# Tuning an antibody against a DUF982 protein

Our target is a DUF982 domain-containing protein from Alphaproteobacteria: MRKLPKPTEQELREGPQAVSFLIANGNARQSCILQTSFPTKVQAQRYLLTNWPAVEKMARDALATGAVEDGQIKLVMP

And here is our starting antibody Fv, numbered sequentially along each chain: VH: QITLKESGPTLVKPTQTLTLTCTFSGFSLSTILVAISWIRQPPGKALEWLASIDWDDTKYYNPSLKSRLTVTKDTSKNQVVLTMTNMDPVDTATYYCARLFINAMDYWGQGTLVTVSS VL: DIQMTQSPSSLSTSVGDRVTITCRASQDIIHFLAWYQQKPGKAPKLLIYDANVLQSGVASRFSGSGSGTDFTFTISSLQPEDVATYFCQQLKLNPLTFGQGTKLEIK

Let's look at the site. The heavy chain covers a helical patch around target Gln45, Leu48, Leu49 and Trp52. The light chain mainly meets strands carrying target Ser20, Phe21, Leu22, Arg29 and Ser31.

All structures and outcomes here are computed predictions, plausible but untested. We compare each variant with the best design so far, the parent.

## Heavy-chain Ile32Ser and Trp55Tyr

Both original residues rest against target Trp52. We evaluate the pair for binding, and the predicted call is strongly unfavorable. No reliable pose emerges, so we can't inspect contacts or assign blame. We keep the parent.

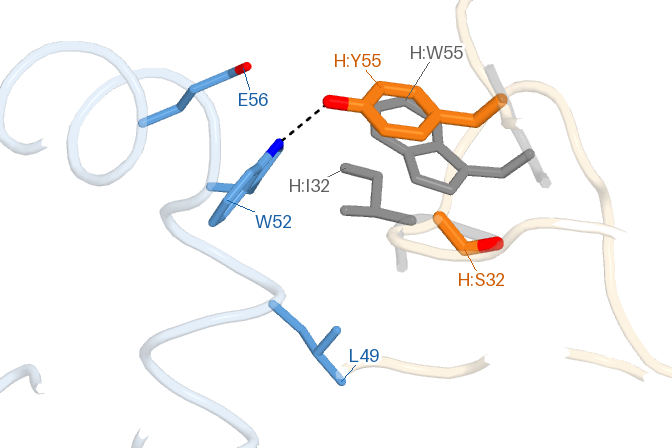
Heavy-chain Ile32Ser and Trp55Tyr, with old side chains gray, new ones orange, and target Leu49, Trp52 and Glu56 blue. In every panel, a dashed line is a polar contact in that particular model; the text follows the consensus of the predictions, so the two can differ.

## Light-chain Leu93Ser

This leucine only grazes target Arg29. Here's the takeaway for serine: predicted binding improves, and we have a new parent. Serine also just grazes Arg29, but light-chain Lys92 gains a hydrogen bond to that arginine's backbone, and heavy-chain Ile32 reaches target Leu49. A small polar residue may help the loop settle.

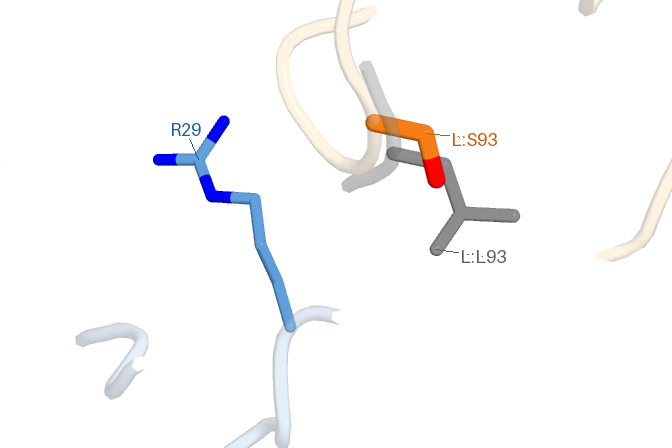
Light-chain Leu93Ser beside target Arg29.

## Heavy-chain Ile32Val and Leu33Val

Both original residues touch target Leu49 and Trp52, and Leu33 also meets target Leu48. Now, when it comes to shortening both, modelled binding gets much worse, so the parent stays. There is no dependable pose, though two valines may leave this hydrophobic patch poorly covered.

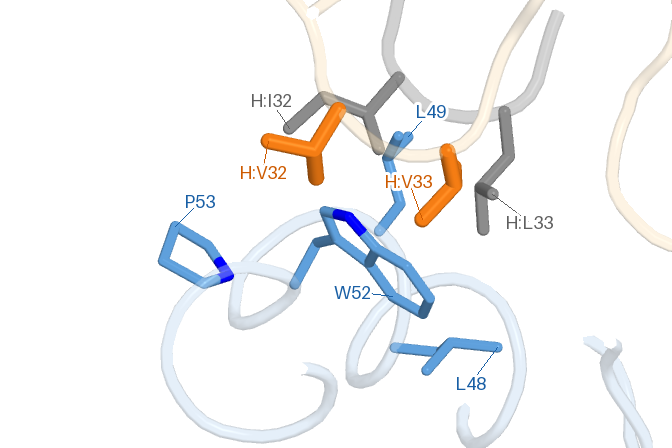
Heavy-chain Ile32Val and Leu33Val with target Leu48, Leu49, Trp52 and Pro53.

## Light-chain Ile30Ser

This isoleucine leans on Gln72 in a target loop. We evaluate serine, and the predicted call is unfavorable, so isoleucine stays. Serine merely brushes target Ser31 and Gln72, and light-chain Lys92 loses its bond to target Arg29. Nonpolar bulk here may help seat the light chain.

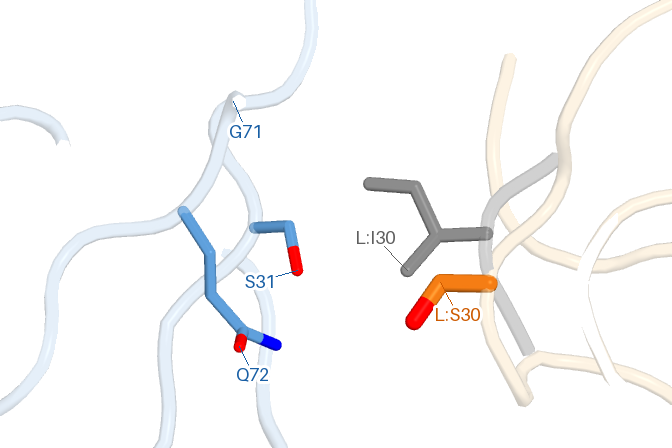
Light-chain Ile30Ser near target Ser31, Gly71 and Gln72.

## Heavy-chain Asp56Arg

This aspartate, in CDR-H2, has no steady partner on the target. The takeaway for arginine: computed binding improves, and we carry it forward. It forms a salt bridge with target Glu56, so the gain probably comes from a long, positive side chain reaching a negative one.

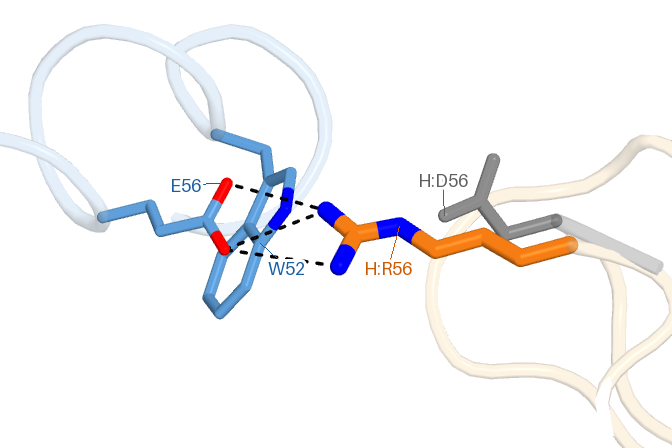
Heavy-chain Asp56Arg with target Trp52 and Glu56.

## Heavy-chain Ile32Ser

Back in CDR-H1, isoleucine lies against target Leu49 and Trp52. When it comes to serine alone, predicted binding gets worse, and we keep the parent. Serine retains only Trp52, and light-chain Ile30 slips off target Gln72. A small hydroxyl-bearing side chain probably suits this greasy surface poorly.

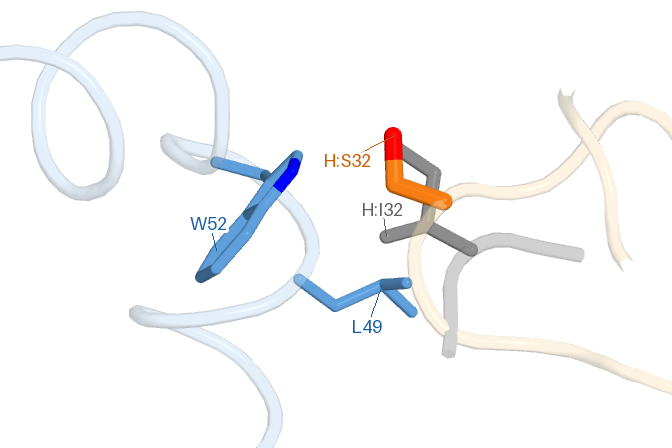
Heavy-chain Ile32Ser beside target Leu49 and Trp52.

## Heavy-chain Ile32Val

Take that same isoleucine, on target Leu49 and Trp52, and remove one carbon. The predicted call on binding is neutral, and the parent stands. Valine also retains only Trp52, so staying nonpolar seems to matter more than reaching Leu49. That points to heavy-chain Leu33Val, or the combination, as the trouble with the two valines.

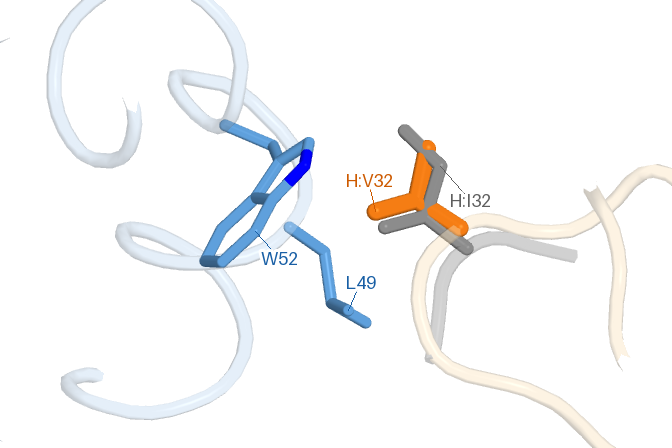
Heavy-chain Ile32Val beside target Leu49 and Trp52.

## Light-chain Ser93Asn

Our CDR-L3 serine makes only glancing contact with target Arg29. Here's the takeaway for asparagine: expected binding holds steady, so serine stays. The contact remains marginal, suggesting that either small polar residue will do.

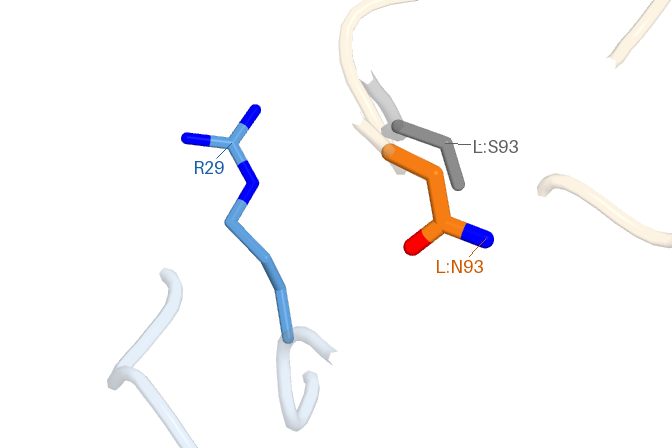
Light-chain Ser93Asn beside target Arg29.

## Heavy-chain Ile32Met

Here the branched isoleucine on target Leu49 and Trp52 gives way to a longer, flexible side chain. With methionine, modelled binding gets much worse, and we keep the parent. It touches target Trp52 and Pro53 but leaves Leu49, while light-chain Ile30 loses target Gln72. Ordering a flexible side chain may be costly, but the contacts don't explain so large a drop.

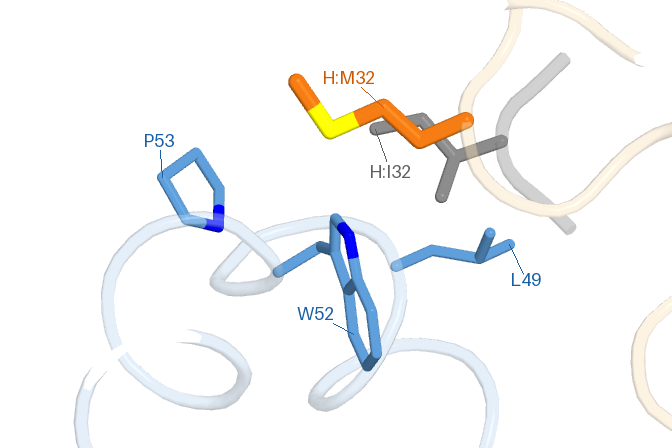
Heavy-chain Ile32Met with target Leu49, Trp52 and Pro53.

## Light-chain Phe32Tyr

This CDR-L1 ring lies across target Ser20, Phe21, Leu22 and Ser31. We evaluate adding a hydroxyl, and the predicted call is favorable, making this the parent. Tyrosine still presses against Ser20, Leu22 and Ser31, and now hydrogen-bonds to Ser31 and the Phe21 backbone. It probably helps by satisfying polar groups on these strands while preserving the ring's fit.

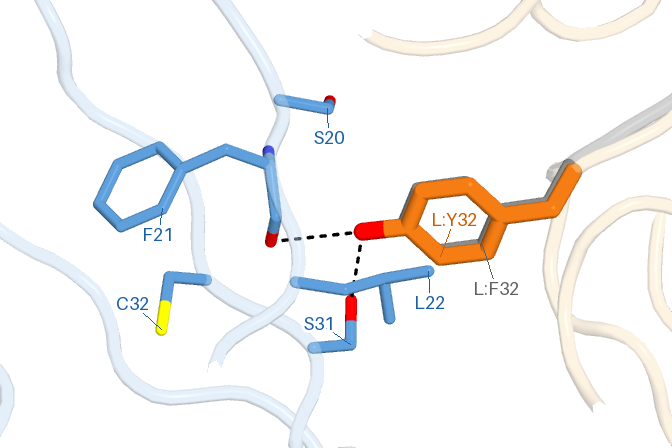
Light-chain Phe32Tyr with target Ser20, Phe21, Leu22 and Ser31.

## Light-chain His31Asp and Tyr32Phe

The histidine rests on target Ser20 and hydrogen-bonds to it, while the tyrosine bonds to target Phe21 and Ser31. The takeaway for this pair: predicted binding deteriorates sharply, so we take neither. Aspartate keeps the Ser20 bond but loses the packing, phenylalanine forfeits the hydroxyl's bonds, and light-chain Lys92 loses a contact with target Leu22. Undoing the tyrosine likely contributes, but we can't isolate the aspartate's share.

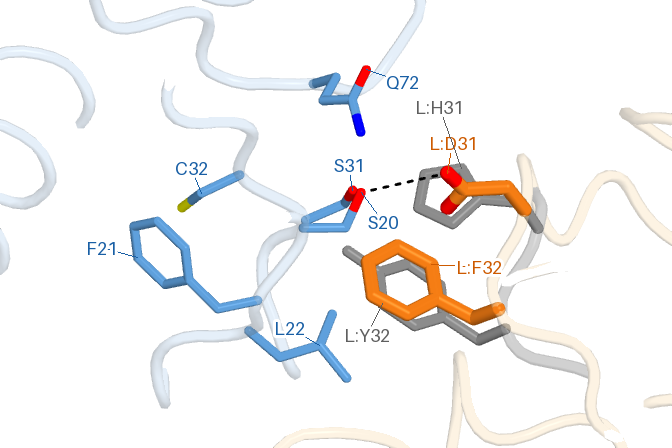
Light-chain His31Asp and Tyr32Phe with target Ser20, Phe21, Leu22 and Ser31.

## Heavy-chain Ile32Val and Ile102Leu

In this parent, Ile32 rests only on target Trp52, and Ile102, in CDR-H3, on target Gln45. Now, when it comes to this pair, computed binding gets better, and both changes go forward. Each residue keeps its partner, and the salt bridge from heavy-chain Arg56 to target Glu56, which had lapsed in the parent, returns. Valine was neutral earlier, so leucine's shape may be helping, but we never see that change alone.

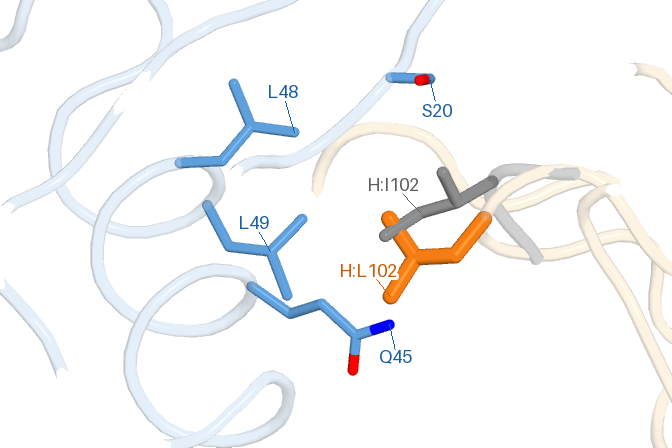
Heavy-chain Ile102Leu with target Ser20, Gln45, Leu48 and Leu49.

## Light-chain Ile30Leu

By now this isoleucine only skims target Ser31, Gly71 and Gln72. We evaluate leucine, and the predicted call is neutral, leaving the parent in place. Leucine skims the same residues, which fits the idea that nonpolar bulk matters here more than exact shape.

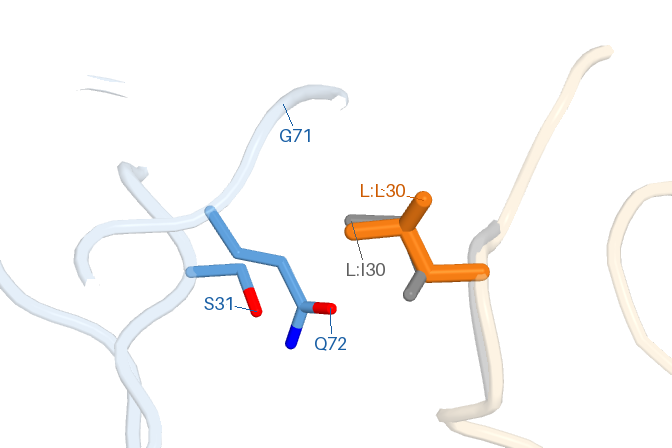
Light-chain Ile30Leu near target Ser31, Gly71 and Gln72.

## Heavy-chain Phe101Arg and light-chain Ser93Thr

The phenylalanine sits on target Leu49, and the serine brushes target Arg29. Here's the takeaway: modelled binding deteriorates, and we keep neither change. Arginine hardly contacts Leu49, while threonine brushes Arg29 as before. Putting a charge where a ring met leucine is the likelier cause, though the changes aren't tested separately.

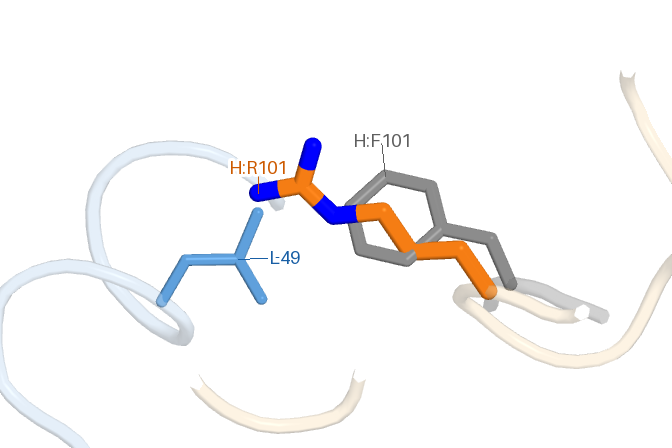
Heavy-chain Phe101Arg beside target Leu49.

## Heavy-chain Val32Tyr

Our valine contacts target Trp52. When it comes to tyrosine, predicted binding stays about where it was, so valine remains. The ring spreads over target Leu49, Trp52 and Pro53. There is apparently room for bulk, but a wider footprint need not bring a gain.

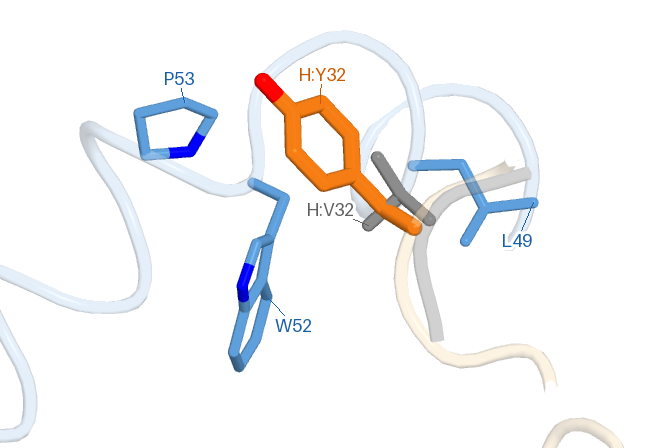
Heavy-chain Val32Tyr with target Leu49, Trp52 and Pro53.

## Heavy-chain Arg56Met and Leu102Thr

The arginine pairs with target Glu56, and the leucine lies against target Gln45. We evaluate both changes together, and the predicted call is unfavorable, so the parent stands. Methionine finds no steady partner, while threonine still meets Gln45. The lost salt bridge is a plausible cause, but the smaller, more polar threonine may also contribute.

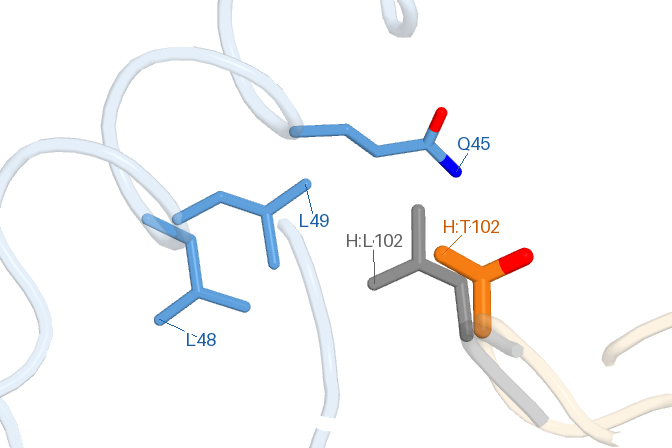
Heavy-chain Leu102Thr with target Gln45, Leu48 and Leu49.

## Light-chain Tyr32Leu and Asp50Ile

The tyrosine covers target Ser20, Leu22 and Ser31, with hydrogen bonds to target Phe21 and Ser31. The aspartate, in CDR-L2, just grazes Ser20. The takeaway for this pair: expected binding holds steady, and we keep the parent.

Leucine retains only Leu22, isoleucine grazes Ser20, and the pose shifts. Light-chain His31 lets go of Ser20, and heavy-chain Leu33 trades target Leu49 for Phe21. Meanwhile, heavy-chain Val32 gains target Leu49, and heavy-chain Phe101 gains target Gln45. That new packing may offset the lost hydrogen bonds.

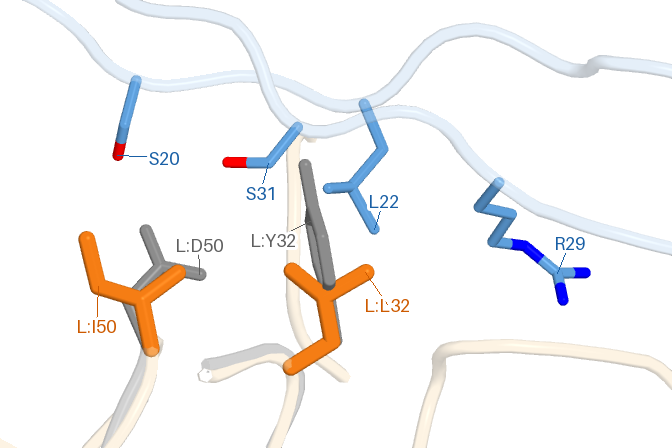
Light-chain Tyr32Leu and Asp50Ile, with the old binder laid onto the new pose, beside target Ser20, Leu22, Arg29 and Ser31.

## Putting the changes together

Our best design carries heavy-chain Ile32Val, Asp56Arg and Ile102Leu, plus light-chain Phe32Tyr and Leu93Ser. Its interface is confidently modelled, and it is predicted to bind far better than the start.

Here is its sequence: VH: QITLKESGPTLVKPTQTLTLTCTFSGFSLSTVLVAISWIRQPPGKALEWLASIDWRDTKYYNPSLKSRLTVTKDTSKNQVVLTMTNMDPVDTATYYCARLFLNAMDYWGQGTLVTVSS VL: DIQMTQSPSSLSTSVGDRVTITCRASQDIIHYLAWYQQKPGKAPKLLIYDANVLQSGVASRFSGSGSGTDFTFTISSLQPEDVATYFCQQLKSNPLTFGQGTKLEIK

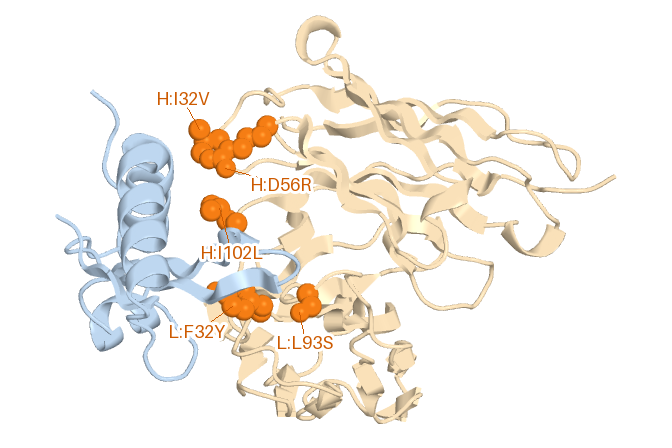
The whole final complex, with the target pale blue, the binder pale orange, and side chains that differ from the start as orange spheres.

So what does this target want? On its helical patch, the predictions favor nonpolar residues: heavy-chain Leu33 across target Leu48, Leu49 and Trp52, with heavy-chain Phe101 and Leu102 on target Leu49 and Gln45, respectively. Heavy-chain position 32 accepts valine, isoleucine or tyrosine, and heavy-chain Arg56 supplies a positive charge for target Glu56.

On the strands, they favor packing combined with hydrogen bonds, from light-chain His31 and Tyr32, although a shifted pose does about as well without those bonds. They also prefer isoleucine or leucine at light-chain position 30, and serine or asparagine at light-chain position 93.

Finally, the predictions argue against serine or methionine at heavy-chain position 32 and serine at light-chain position 30. More tentatively, since the evidence comes from paired changes, they discourage shrinking heavy-chain Leu33 or Trp55, and putting arginine in place of heavy-chain Phe101 or aspartate in place of light-chain His31.